Client: Which surface of the DUF4352 domain-containing protein does this 88-residue minibinder cover?

Target: MEHTYGDFMTQEQVNAVSFVVISEDVGRTTYGGAMILKPIVKIETEVLPYHLKYSVSFGYILRNKELHTVEIEISNKDGDVVDISDITKVQFSDTSLYDDEGNRQDFSLIGDAGLTSSPGIHLQEYGKFSIKIKFNGEVLGETFFVVMPTGSYNEGVNYE

Starting binder: KKRRKFDIWIRNYAPFYVKDKNGEEIRVRIPEIRLTNINDDRVRVGIMAEDVETGISVEVVEIIDIDAVLTLSVLDEAIKKLIEKLEK

Here is the predicted structure of the unmutated complex.
Amino acid sequence: MEHTYGDFMTQEQVNAVSFVVISEDVGRTTYGGAMILKPIVKIETEVLPYHLKYSVSFGYILRNKELHTVEIEISNKDGDVVDISDITKVQFSDTSLYDDEGNRQDFSLIGDAGLTSSPGIHLQEYGKFSIKIKFNGEVLGETFFVVMPTGSYNEGVNYE
Amino acid sequence: KKRRKFDIWIRNYAPFYVKDKNGEEIRVRIPEIRLTNINDDRVRVGIMAEDVETGISVEVVEIIDIDAVLTLSVLDEAIKKLIEKLEK
Repeated sequence: MEHTYGDFMTQEQVNAVSFVVISEDVGRTTYGGAMILKPIVKIETEVLPYHLKYSVSFGYILRNKELHTVEIEISNKDGDVVDISDITKVQFSDTSLYDDEGNRQDFSLIGDAGLTSSPGIHLQEYGKFSIKIKFNGEVLGETFFVVMPTGSYNEGVNYE
Repeated sequence: KKRRKFDIWIRNYAPFYVKDKNGEEIRVRIPEIRLTNINDDRVRVGIMAEDVETGISVEVVEIIDIDAVLTLSVLDEAIKKLIEKLEK
């Protein structure tokens, strides 16, 4: 039985997020890419609430011509929302992203994007916080960070 | 629970072709789009357009209604401005 390779390919290009990083800031490299400044995985603090100023960066592939909504959401360990962005609407028209013959560009909306908090937020508790990137209401990317008391990680470990 | 505003940036890596006034193809990319909320109703949109071959770029800034879908009318204007700059 002969099997055509293309018969099992997906029917349509879907939106995707390739990476998500929370960081203290985002700069620009000499070559125009994003420079993620001080990625955040763990926050150690003796004091709560902890004031966090942050940026969330992500890589994306979006279908051309469609209306997209984008938002981020941060939740605590219990699933309660502690920060949530307004919904941003984005749509690129056909005339600006097509070649001269009207052919659609492959992966015509591929790049990176991000959001910067201003002002920051006050984290009220220790524990794991989840960050979700939603496109059109669907979570396409996710990451996390942990807030813990100072020194709790190393307690009880003694190396001679 | 309460939604709040963020400053947003978008960078697109996929270049595309447009024609200049002489019908000649140029390869363009949009290295950056920035959105800054002005108030509850208005958004400032900044768009850079760049000629891939030469690296020559322009920026267009426009204020649009927040209810409007972020459209490419600002992008079209940036491409026109880039083409004009390349013809000098």

Consultant: It covers several strands and their adjoining loops, pairing its own first strand with one of the target's. All structures and binding effects here are computed rather than measured.

Client: Could you tell me whether Asp76Leu in the binder is likely to hurt the interaction?

Consultant: Yes, it likely hurts a great deal. Asp76, on the helix, only grazes target Thr95 and Ser96, which hardly explains why the variant cannot be placed reliably. The starting design remains the parent, the best so far.

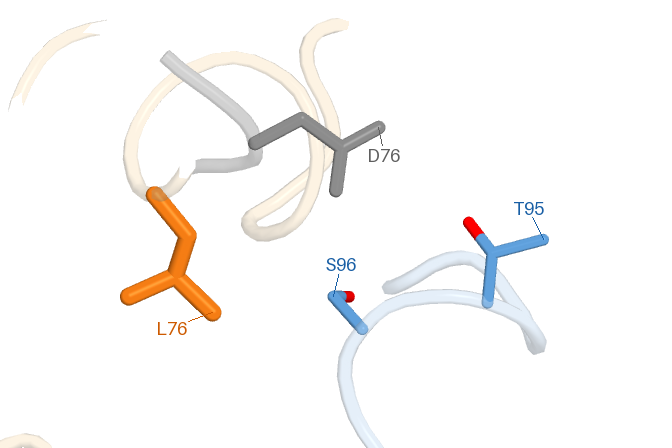
Asp76Leu laid onto the parent's pose, with the old side chain gray, the new one orange, and target Thr95 and Ser96 blue. Here and below, any dashes link polar atoms that lie close in one sampled model; the text follows the consensus of the predictions, so the two can differ.

Client: Claim: Val69Asn makes a better predicted binder. Agree or disagree?

Consultant: Disagree; it's predicted to be about equal. This loop residue trades a faint contact with target Leu67 for one with Gln91.

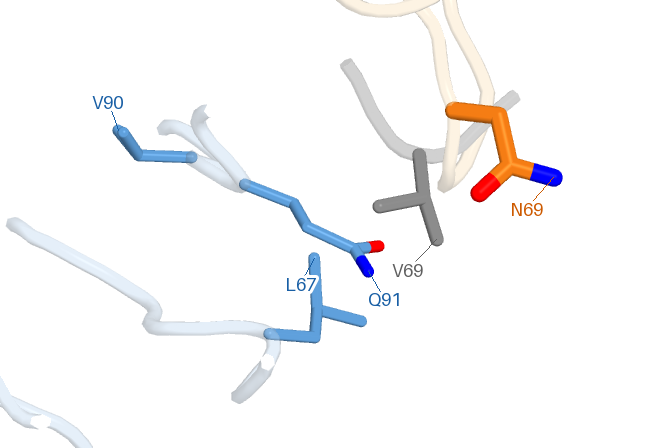
Val69Asn with target Leu67, Val90 and Gln91.

Client: Does Leu72Asn favour binding or disfavour it?

Consultant: It's predicted to favour it, and becomes the parent. On the helix, leucine rests against target Phe92. Asparagine keeps that contact and adds hydrogen bonds to target Thr95 and the Ser93 backbone, so its amide probably suits this polar loop.

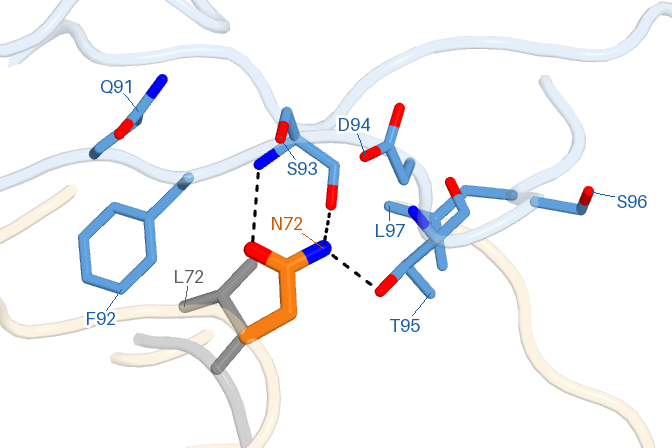
Leu72Asn with target Phe92, Ser93 and Thr95.

Client: Is the Leu70Gln variant worse at binding than the parent?

Consultant: Yes, it's modelled as worse. Binder Leu70, in a loop, makes backbone hydrogen bonds with target Lys89 and Gln91 and nestles against Val90 and Phe92. Glutamine merely lies against Gln91, suggesting that leucine's hydrophobic fit holds the backbones together.

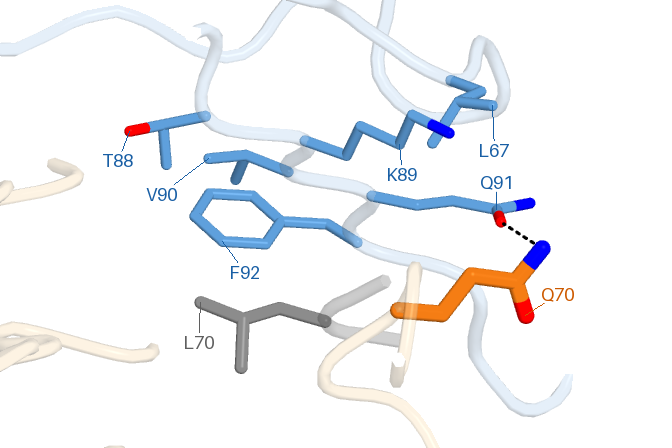
Leu70Gln with target Lys89, Val90, Gln91 and Phe92.

Client: Does Ile10Met hurt binding?

Consultant: Yes, it's expected to. In the first strand, isoleucine contacts target Tyr60, while methionine also reaches Val90, Phe92 and Ala113. However, binder Ile8 and Trp9 lose contacts, so the longer side chain may unsettle its neighbours.

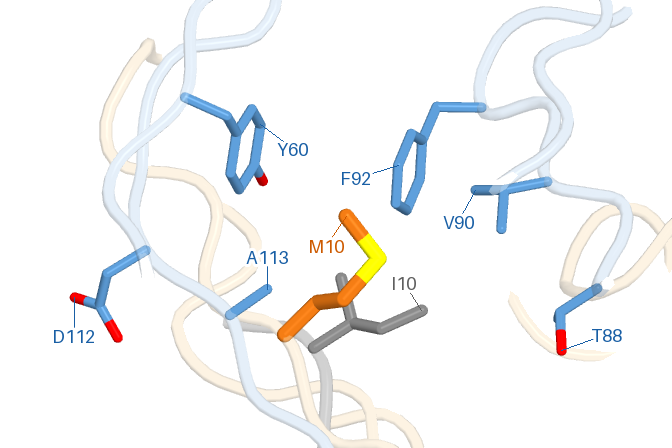
Ile10Met with target Tyr60, Val90, Phe92 and Ala113.

Client: Is Leu70Trp harmful or helpful to the complex?

Consultant: Harmful, by prediction. Tryptophan only brushes target Lys89 and Gln91, losing leucine's backbone bonds and packing. Being hydrophobic is apparently not enough here.

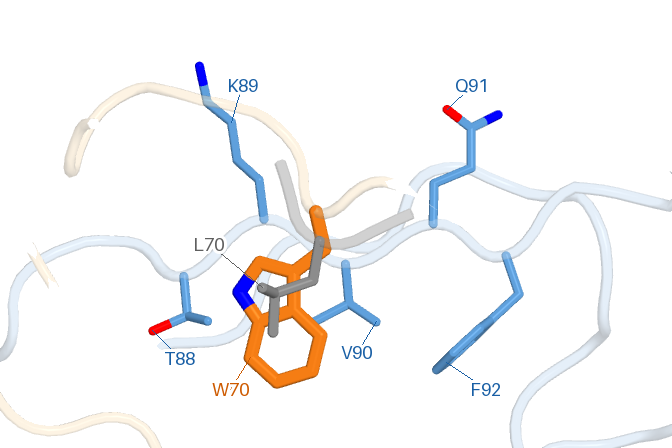
Leu70Trp with target Lys89, Val90, Gln91 and Phe92.

Client: Is Pro15Trp likely to hurt the interaction?

Consultant: Yes, it's predicted to hurt badly. The loop proline sits against target Tyr5, and the variant has no dependable pose. Proline's rigidity may shape the loop after the binder's first strand.

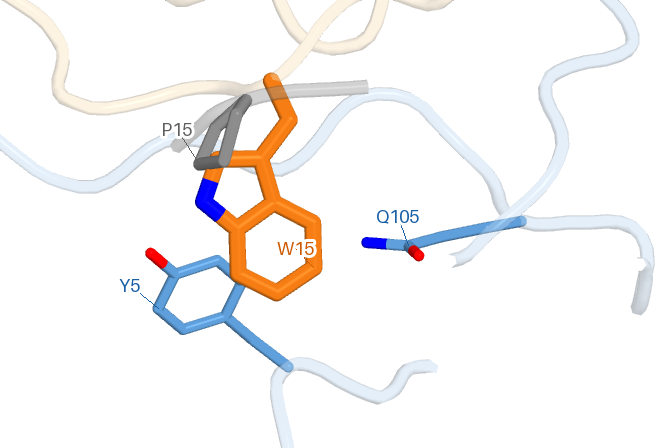
Pro15Trp laid onto the parent's pose, with target Tyr5 and Gln105.

Client: Claim: Tyr13Leu improves predicted binding. Agree or disagree?

Consultant: Disagree; the prediction is about level. The loop tyrosine hydrogen-bonds to target Asp112 and the Ile110 backbone, whereas leucine just skims Tyr60. A new hydrogen bond from binder Asn12 to target Asp112 may compensate.

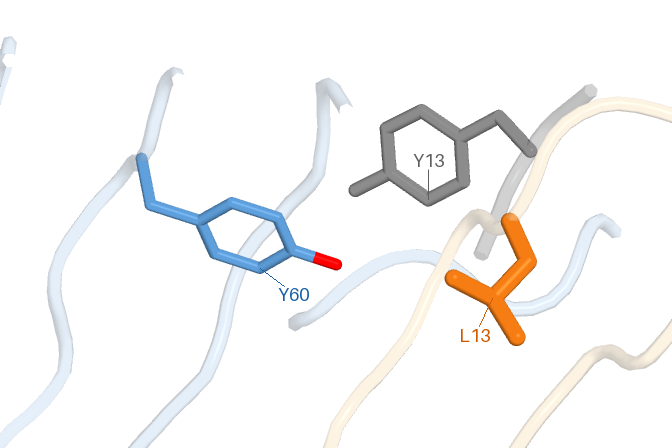
Tyr13Leu with target Tyr60, the parent laid onto the variant's pose.

Client: Does Ile33Leu favour binding or disfavour it?

Consultant: It's computed to disfavour it. Isoleucine, in the fourth strand, lightly touches target Phe92, while leucine makes no lasting contact. Isoleucine's branching near the backbone may also suit a strand better.

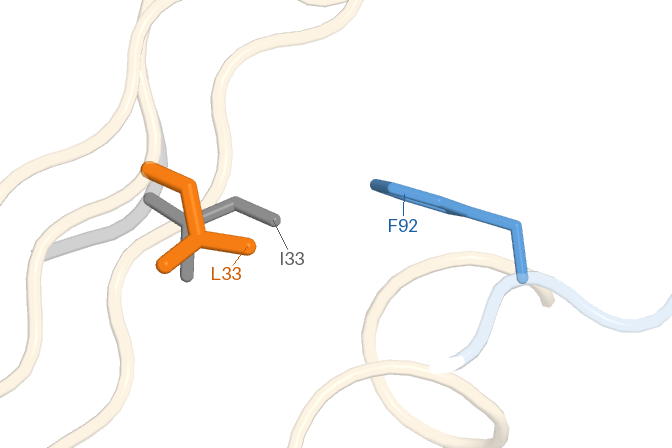
Ile33Leu with target Phe92.

Client: Is the Gly55Trp variant worse than the parent?

Consultant: Yes, its predicted binding is worse. Glycine, in the sixth strand, has no consistent target contact. Tryptophan grazes target Arg28, but the pose shifts and first-strand contacts are lost, perhaps to accommodate its bulk.

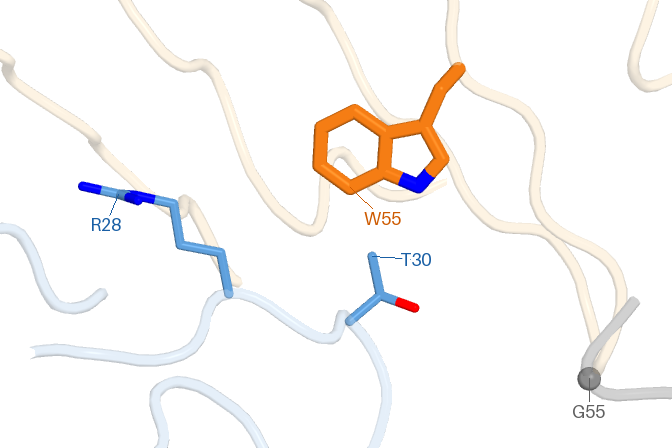
Gly55Trp with target Arg28 and Thr30, the parent laid onto the variant's pose.

Client: Does Asn12Ile hurt binding?

Consultant: No, it's predicted to help, and joins Leu72Asn in the parent. This first-strand asparagine contacts target Phe107 and hydrogen-bonds to the Ser108 backbone. Isoleucine instead leans on target Phe92, and covering that ring plausibly outweighs the lost bond.

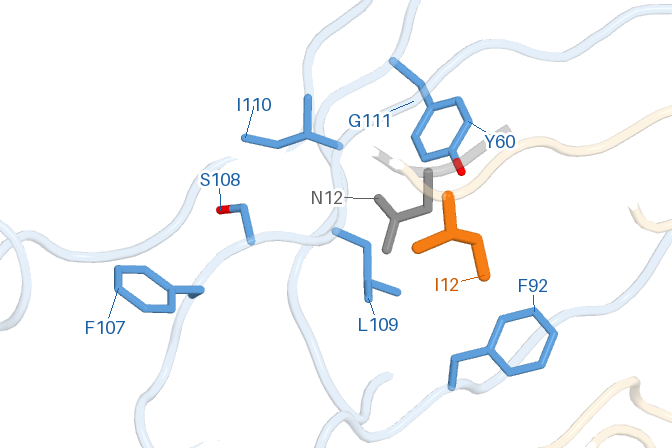
Asn12Ile with target Phe92, Phe107 and Ser108.

Client: Is Leu70Phe harmful or helpful?

Consultant: Very harmful, as modelled. Phenylalanine still meets target Phe92, but loses Val90 and the backbone bonds to Lys89 and Gln91. Its ring probably cannot fit as leucine does.

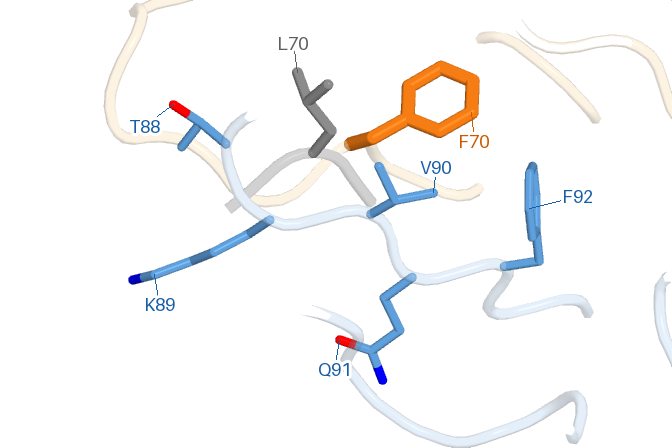
Leu70Phe with target Lys89, Val90, Gln91 and Phe92.

Client: Could you say whether Lys5Pro is likely to hurt?

Consultant: No, the predicted interaction stays about the same. In the parent, this loop lysine lies against target Ser118; proline makes only glancing contact with Ser118 and Pro119.

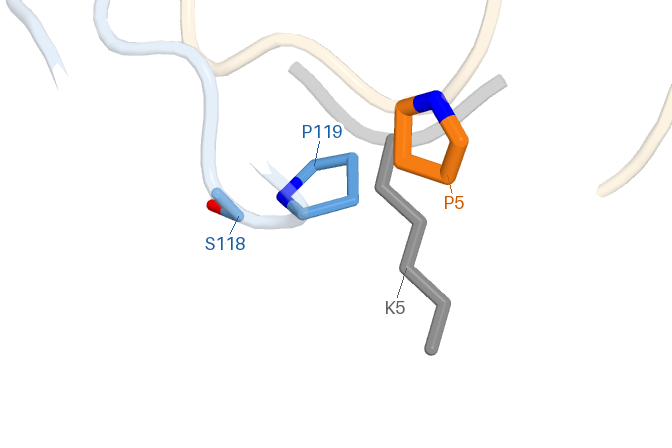
Lys5Pro with target Ser118 and Pro119.

Client: Claim: Lys5Gln is expected to bind better than the parent. Agree or disagree?

Consultant: Disagree; it's computed as about equal. The contact moves from target Ser118 to Pro119, and the positive charge seems dispensable.

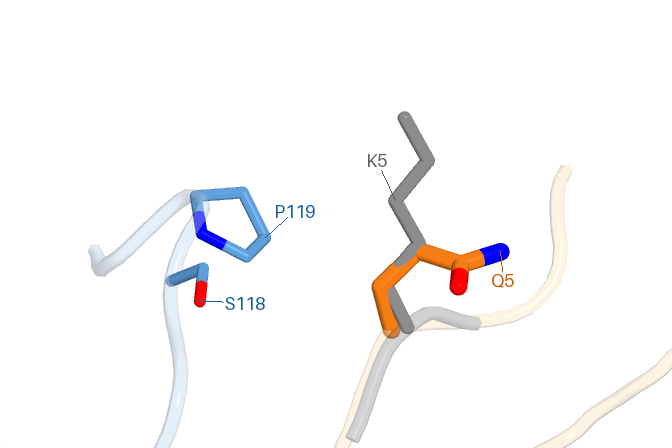
Lys5Gln with target Ser118 and Pro119.

Client: Does Ile33Glu favour binding or disfavour it?

Consultant: It's predicted to disfavour it strongly. The parent's isoleucine packs against target Phe92, and with glutamate no trustworthy pose emerges. A charge likely sits poorly beside that nonpolar ring.

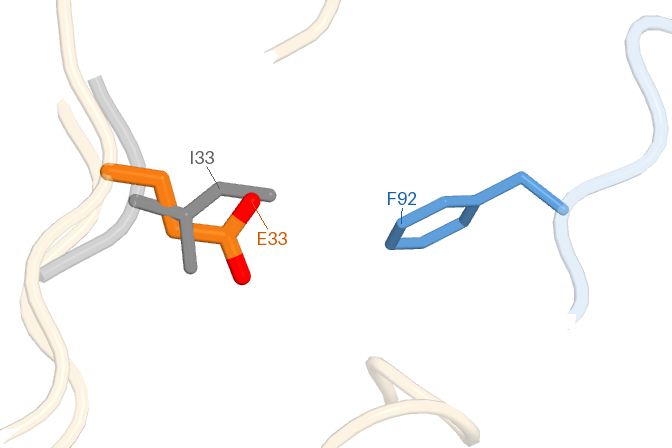
Ile33Glu laid onto the parent's pose, with target Phe92.

Client: Is the Trp9Asp variant worse at binding?

Consultant: No, it's predicted to be better, and becomes the parent. The first-strand tryptophan contacts target residues including Val26, Ser57 and Leu115, and hydrogen-bonds to Asp112. Aspartate keeps only the packing and backbone pairing with target Gly114, and brings a like charge near Asp112. Those contacts don't explain the gain, though binder Arg3 and Arg4 pick up contacts with target Asp86.

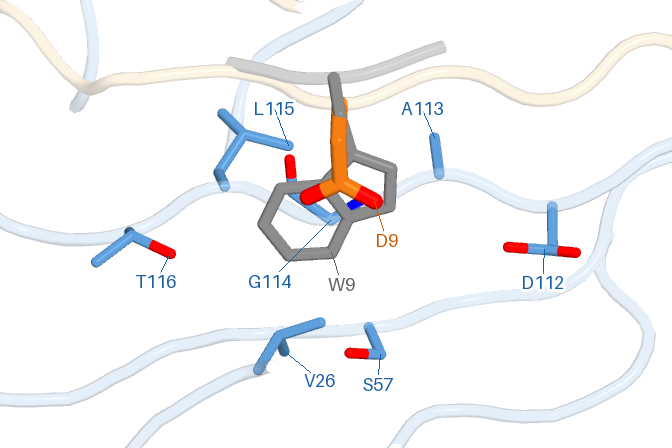
Trp9Asp with target Val26, Ser57, Asp112, Gly114 and Leu115.

Client: Does Val74Ile hurt binding?

Consultant: No, modelled binding is essentially unchanged. Either side chain reaches target Phe92 from the helix, so the extra carbon seems to add little.

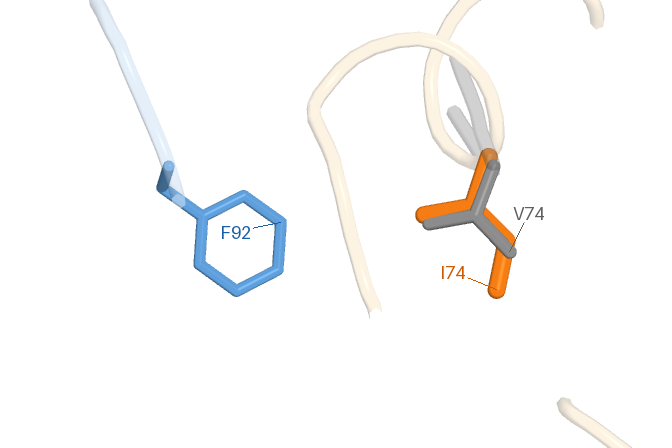
Val74Ile with target Phe92.

Client: Which design is best overall?

Consultant: Trp9Asp + Asn12Ile + Leu72Asn, which has a confidently modelled interface and is predicted to bind far better than the start.

Final binder: KKRRKFDIDIRIYAPFYVKDKNGEEIRVRIPEIRLTNINDDRVRVGIMAEDVETGISVEVVEIIDIDAVLTNSVLDEAIKKLIEKLEK

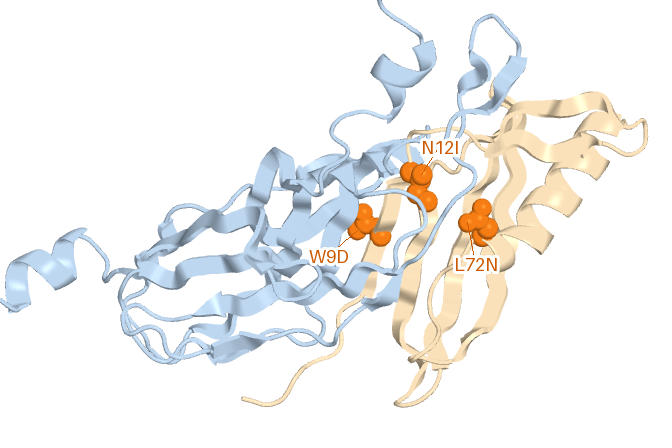
The final complex, with the target pale blue, the binder pale orange, and the side chains of Trp9Asp + Asn12Ile + Leu72Asn as orange spheres.

Client: What does this target want from a binder?

Consultant: The predictions favour a first strand whose backbone pairs along target Ile110 to Thr116, and a nonpolar cluster around target Phe92, built from binder Ile12, Ile33, Leu70, Val74 and Leu75. Beside it, they prefer asparagine at binder position 72, hydrogen-bonding to the target's loop. At position 9, small, polar aspartate beats tryptophan, for unclear reasons.

Binder Phe6 adds aromatic packing, while Arg3, Arg4, Arg11 and Glu32 form salt bridges with target Glu71, Asp83, Asp112 and Arg28 respectively, though no variant tests these. Binder positions 5, 13, 69 and 74 tolerate the mutations tried.

The predictions argue against polar or aromatic replacements for binder Leu70, a different shape or a charge at Ile33, methionine at Ile10, tryptophan at Pro15 or Gly55, and leucine at Asp76. They favour keeping backbone pairing and a close fit around target Phe92 over simply adding bulk.